The target was a type II toxin-antitoxin system RelE/ParE family toxin.

Target sequence: MLHVFIQPEAAQGLEAAVDYYAQAASPALAERFLIEFETTCANLAERPGIGSLRFAHLLEGAELRTWSLTRFPFRLFYFVEGDTLNILGVEHERRNIAPVPFRSSKKPD

Starting minibinder sequence: MSKELLEELRKRFPEEYDEVFANVKSIEDLERKAADYKEKNGGSLESIIFIAKLIIFLEEFKKQ

All structures and effects on binding described here came from computation, not from experiment.

## Design 1: positions 48 and 49

With I48->P and I49->Y in binder helix 4, the design ranked far worse than the starting sequence, which remained the template for further mutations. I48 had rested against target I6, and I49 against target L34, F37 and E38. Neither replacement kept a steady contact, and the binder adopted a different pose. Proline may have distorted the helix, or tyrosine may have been too bulky; the two were not tested separately.

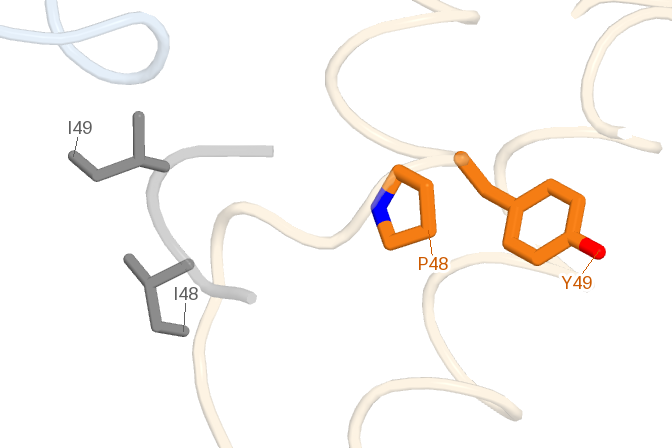
Binder mutations I48->P and I49->Y, with the old binder laid onto the new pose; old side chains are gray, new ones orange, and target residues, here too distant to draw, blue. Here and below, any dashes link polar atoms that lie close in one sampled model; the text goes by what most predictions agree on, which may be fewer bonds.

## Design 2: positions 8, 12, 45 and 56

The modelled interface deteriorated sharply with E8->L, R12->A, L45->Q and I56->V. Replacing E8 removed a like charge near target E31, but replacing R12 cost a salt bridge to target E38. The polar Q45 touched target V4 and I6, where leucine had touched V4 and C41. The shorter V56 still reached target P27 and A30, but no longer V18 or E31. Thinner nonpolar packing along helix 4 was a plausible cause.

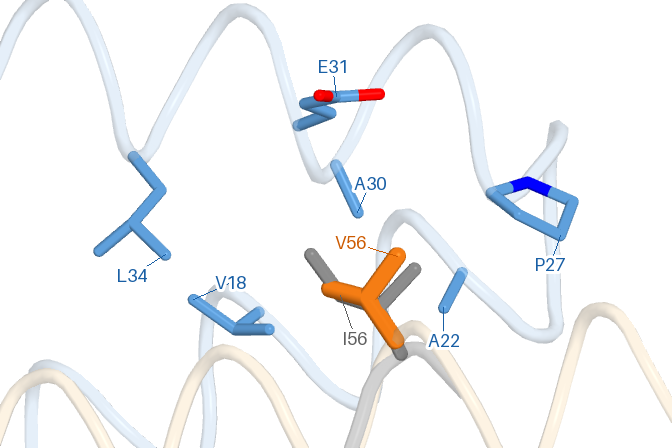
Binder I56->V with target V18, A22, P27, A30, E31 and L34.

## Design 3: positions 44, 48, 52 and 63

Together, S44->V, I48->V, A52->M and K63->S left the ranking about the same and were not kept. Binder position 44 stayed peripheral, and V48 still met target I6. Methionine added target L14 and E15 to alanine's contacts with V18 and L34, whereas S63 gave up lysine's hydrogen bonds to the backbone of target A22 and Q23. Gains and losses may have cancelled, or each may have been small.

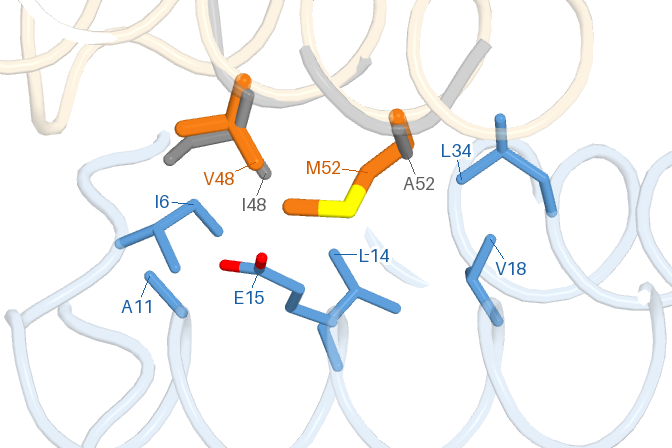
Binder A52->M and I48->V with target I6, A11, L14, E15, V18 and L34.

## Design 4: positions 43, 49, 55 and 63

The combination of G43->L, I49->K, I55->K and K63->Y was expected to reduce affinity greatly. L43 preserved the backbone hydrogen bond to target I6 and added packing along target F5 to P8. K49 and K55 formed salt bridges with target E38 and D19, respectively, but lost the isoleucines' contacts with target L34, F37, E15 and V18. Y63 made no steady contact. The new ion pairs were probably poor compensation for the lost hydrophobic packing.

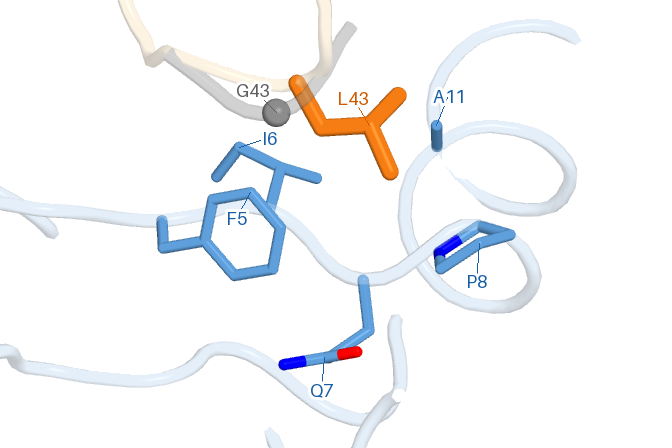
Binder G43->L with target F5, I6, Q7, P8 and A11.

## Design 5: position 53

On its own, K53->M ranked about level with the template and was set aside. The lysine had lain against target L34, presumably through its aliphatic stem, while methionine only grazed that residue. A more hydrophobic side chain thus brought no closer packing in this model.

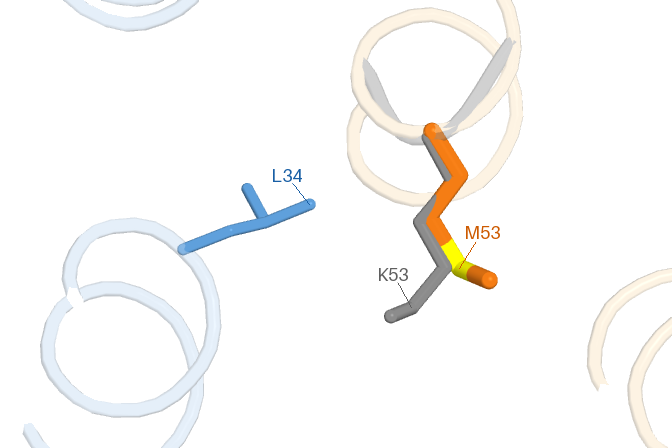
Binder K53->M beside target L34.

## Design 6: position 49

I49->H made little difference to predicted affinity, and the template kept isoleucine. Histidine held on to target L34 and E38, lost F37, and formed a hydrogen bond with E38, whose salt bridge to binder R12 disappeared. The site apparently accepted a polar ring that could still lie against the target helix.

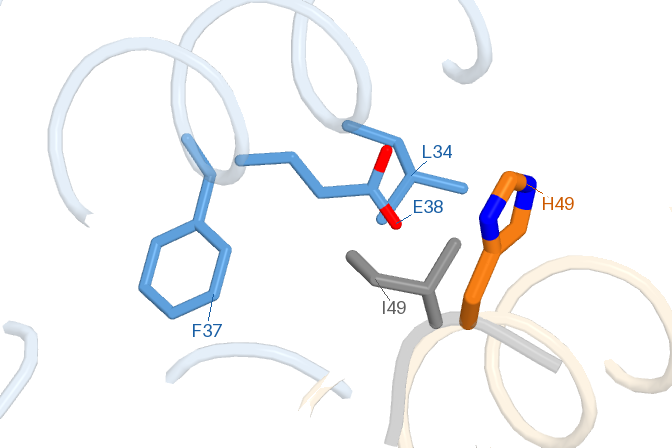
Binder I49->H with target L34, F37 and E38.

## Design 7: positions 42 and 60

The design carrying G42->V and E60->A ranked better and became the template. Local contacts did not explain the gain: valine, like glycine, only brushed target F5, and alanine, like glutamate, touched target P27. A small nonpolar group may have suited that proline ring better than a carboxylate. Elsewhere, binder L45 gained target I6, binder E59 gained target Q23, and binder E8 no longer lay near target E31, although the R12 salt bridge was lost and K53 loosened from target L34. Neither mutation could be credited alone.

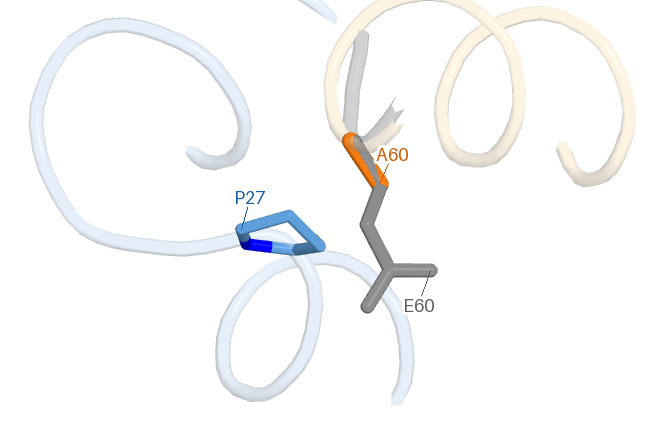
Binder E60->A beside target P27.

## Design 8: position 63

After K63->R, the modelled interface was about as good as before, so the template stood. Arginine reproduced lysine's hydrogen bonds to the backbone of target A22 and Q23, while its packing shifted from target Q23 to P27. Either long, basic side chain seemed able to reach the carbonyl groups at the end of this target helix.

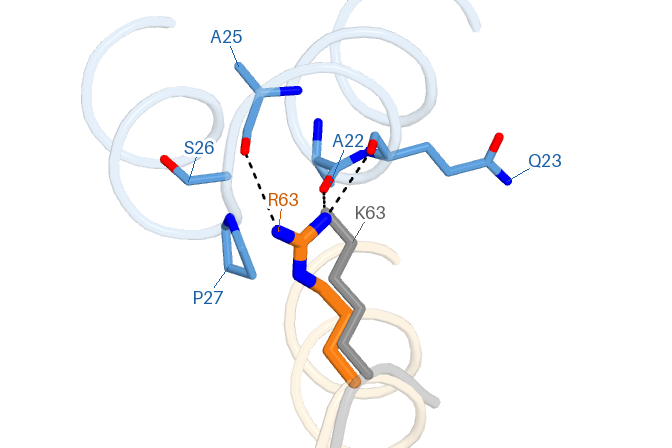
Binder K63->R with target A22, Q23, A25, S26 and P27.

## Design 9: positions 42 and 59

V42->I and E59->K left the expected affinity essentially unchanged and were not adopted. I42 remained at the fringe of target F5. K59 turned a like-charge pairing with target D19 into a salt bridge and also hydrogen-bonded to target Q23, but binder K63 lost its hold on Q23. The two lysines may have competed for the same small region, offsetting an apparently sensible charge reversal.

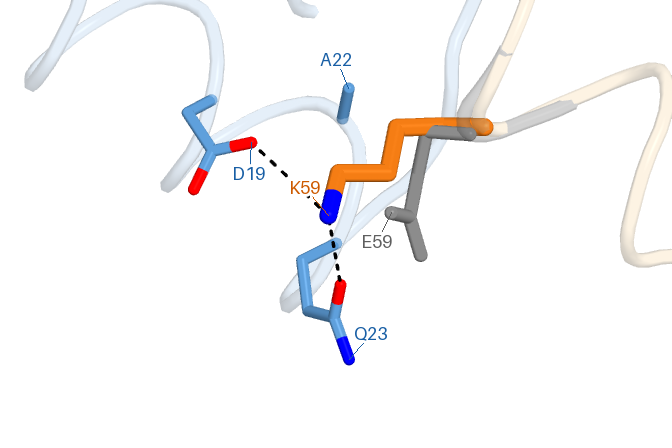
Binder E59->K with target D19, A22 and Q23.

## Design 10: position 49

The mutation I49->V ranked about the same as the template, which was retained. One carbon smaller, valine still met target L34 and E38 but fell short of F37. As with histidine in design 6, the result suggested that reaching target F37 was dispensable.

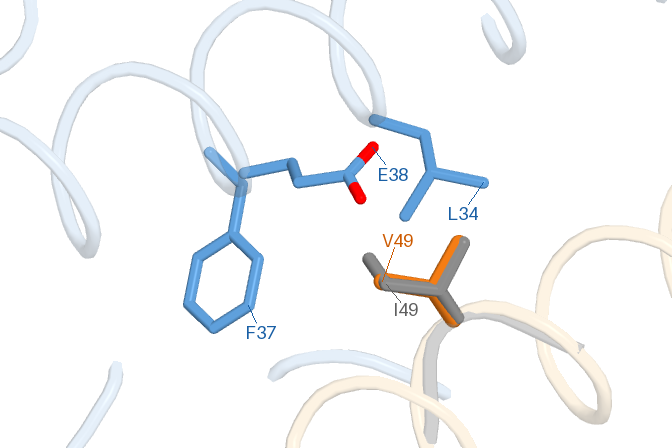
Binder I49->V with target L34, F37 and E38.

## Design 11: position 53

K53->M, now made alongside V42 and A60, was expected to enhance affinity and was carried forward. In this background lysine had only skimmed target L34, whereas methionine settled against it, the reverse of design 5. Binder M1 also gained contact with target P27 and A28, while binder E8 returned to the vicinity of target E31. The benefit of methionine seemed to depend on whether the surrounding interface brought it up against the leucine.

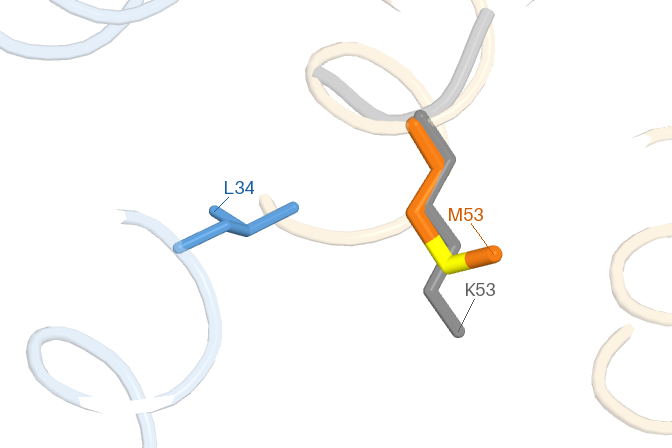
Binder K53->M beside target L34.

## Design 12: positions 38, 56, 59 and 60

With K38->I, I56->L, E59->K and A60->E, the design ranked worse. I38 lost lysine's salt bridge and packing with target E15. L56 kept target P27 and A30 but lost V18 and E31, and binder A52 and I55 also parted from target V18. K59 again paired with target D19, while E60, still against target P27, undid part of design 7. Uncovering target V18 and losing the E15 ion pair were likely contributors, though neither was isolated.

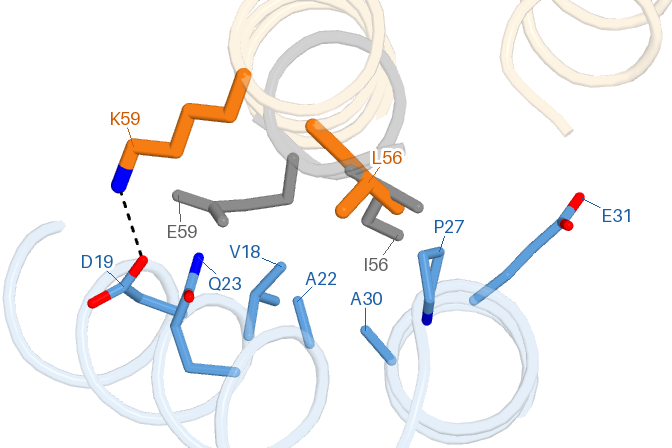
Binder I56->L and E59->K with target V18, D19, A22, Q23, P27, A30 and E31.

## Design 13: positions 42, 44, 53 and 63

V42->L, S44->W, M53->R and K63->Y together caused the modelled interface to deteriorate. L42 stayed marginal, but W44 spread over target H3, V4, F5 and T84, and R53 formed a salt bridge with target E31 while still touching L34. Against these gains, Y63 lost the hydrogen bonds to the backbone of target A22 and Q23. That loss had been tolerated in design 3, so the contacts did not fully explain the decline; removing M53 may also have mattered.

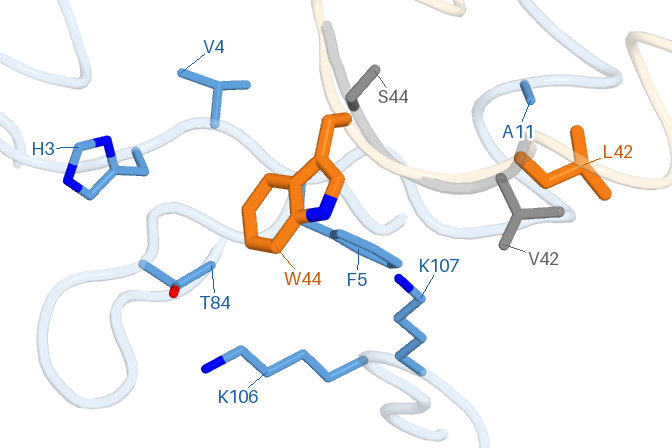
Binder S44->W and V42->L with target residues including H3, V4, F5, A11 and T84.

## Design 14: positions 8, 38, 44 and 48

No clear change in ranking followed E8->Q, K38->R, S44->M and I48->Q, and none was retained. Q8 replaced the like-charge approach to target E31 with a hydrogen bond, and R38 preserved the salt bridge to target E15. M44 found no steady partner. Q48 touched target A11 and L14 as well as I6, but the cost of placing an amide among nonpolar groups may have offset its longer reach.

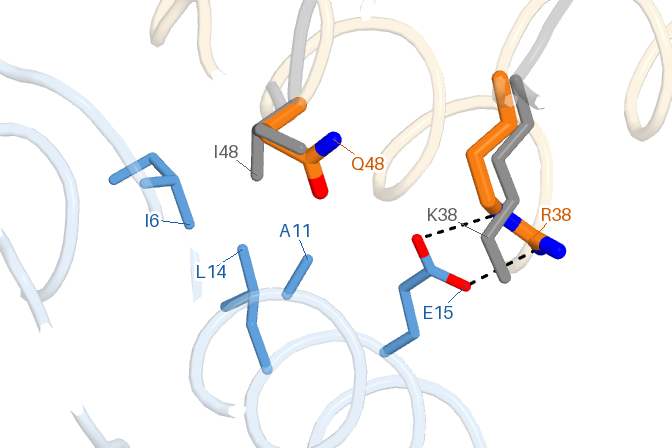
Binder I48->Q and K38->R with target I6, A11, L14 and E15.

## Design 15: positions 33, 37, 45 and 63

K33->N, Y37->V, L45->F and K63->R improved the modelled interface, and all entered the template. Binder positions 33 and 37 had no steady target contact before or after. F45 lay against target V4, I6, E38 and C41, bridging the target's strand and a helix. R63 kept the hydrogen bonds to the backbone of target A22 and Q23 and leaned on P27. Binder I48 gained target A11 and binder I56 gained target L34, though A52 lost target V18.

Because K63->R alone had been neutral in design 8, the broad aromatic ring at 45 was the likeliest source of the gain, but indirect effects of the other mutations remained possible.

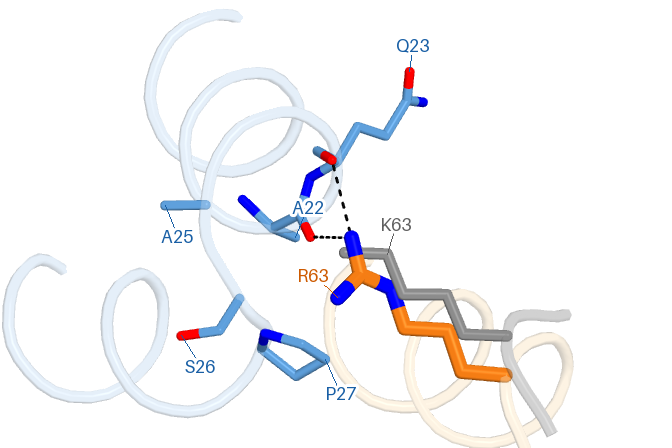
Binder K63->R with target A22, Q23, A25, S26 and P27.

## Design 16: position 38

The single mutation K38->H, in binder helix 3, was expected to reduce affinity. Lysine's salt bridge to target E15 became a hydrogen bond from the shorter, mostly uncharged histidine. Together with the tolerance of arginine in design 14 and the decline that accompanied isoleucine in design 12, this pointed to a preference for a long, positively charged side chain.

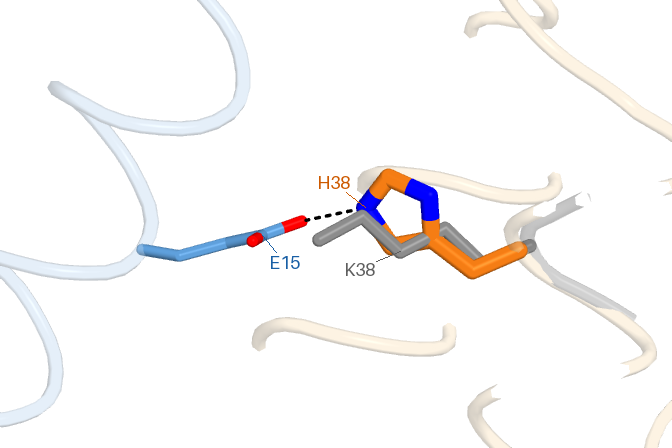
Binder K38->H beside target E15.

## Design 17: positions 24 and 61

Predicted affinity held roughly steady with V24->A and F61->V, and the template was unchanged. Neither binder position, one in a loop and the other in helix 4, made a steady contact with the target before or after, which was consistent with the lack of effect.

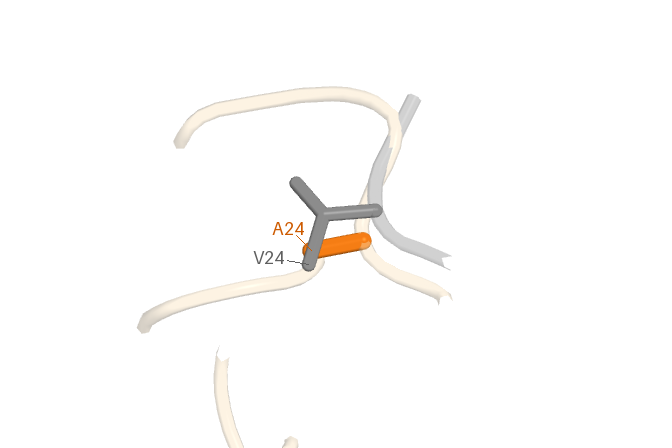
Binder V24->A, with no target residue near enough to draw.

## Design 18: position 1

M1->N ranked on a par with the template and was not taken up. The binder's terminal methionine had touched target P27, A28 and E31, whereas asparagine made no lasting contact. Meanwhile binder L5 came against target E31, and binder E8 no longer lay close to it. The terminal contacts therefore seemed minor or easily replaced.

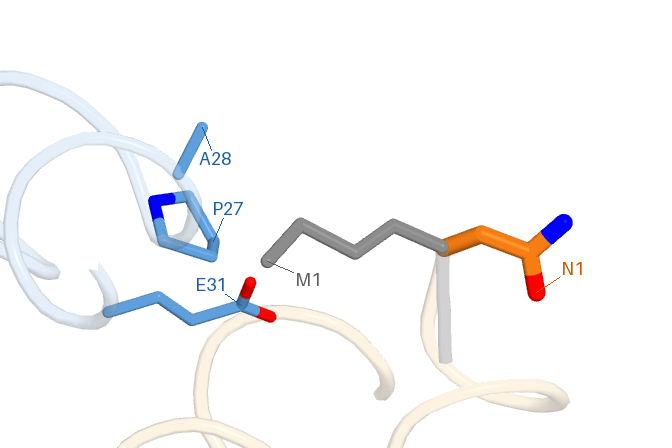
Binder M1->N with target P27, A28 and E31.

## The resulting binder and the target's preferences

Design 15 was the best overall and ranked far better than the start, with a confidently predicted interface. It carried K33->N, Y37->V, G42->V, L45->F, K53->M, E60->A and K63->R.

Final sequence: MSKELLEELRKRFPEEYDEVFANVKSIEDLERNAADVKEKNVGSFESIIFIAMLIIFLEAFKRQ

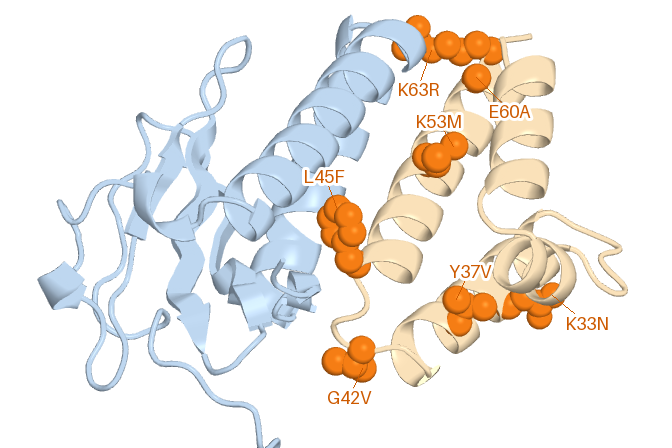
The whole final complex, with the target pale blue, the binder pale orange and side chains that differ from the start as orange spheres.

The predictions favored a largely nonpolar face on binder helix 4. At one end, aromatic F45 and aliphatic I48 covered the target strand around V4 and I6. In the middle, I49 met target F37 and E38, A52 and M53 met target L34, and I51 and I55 lay along the target helix bearing E15 and V18. Farther on, I56 spanned target V18 and the helix from P27 to L34, with the small A60 beside target P27. Valine and leucine at 56 both lost target V18 and appeared only in poorer designs, albeit with other mutations. Position 49 accepted valine or histidine.

Around this face, the favored designs kept a long positive side chain at binder 38 for target E15, a backbone hydrogen bond from binder 43 to target I6, and lysine or arginine at binder 63 for the backbone of target A22 and Q23. Extra salt bridges to target D19, E31 or E38 brought no evident advantage. The predictions argued against removing the charge at binder 38 and, on the evidence of combined mutations only, against proline within helix 4, tyrosine at 63, and trading nonpolar packing for glutamine at 45 or lysine at 49 and 55.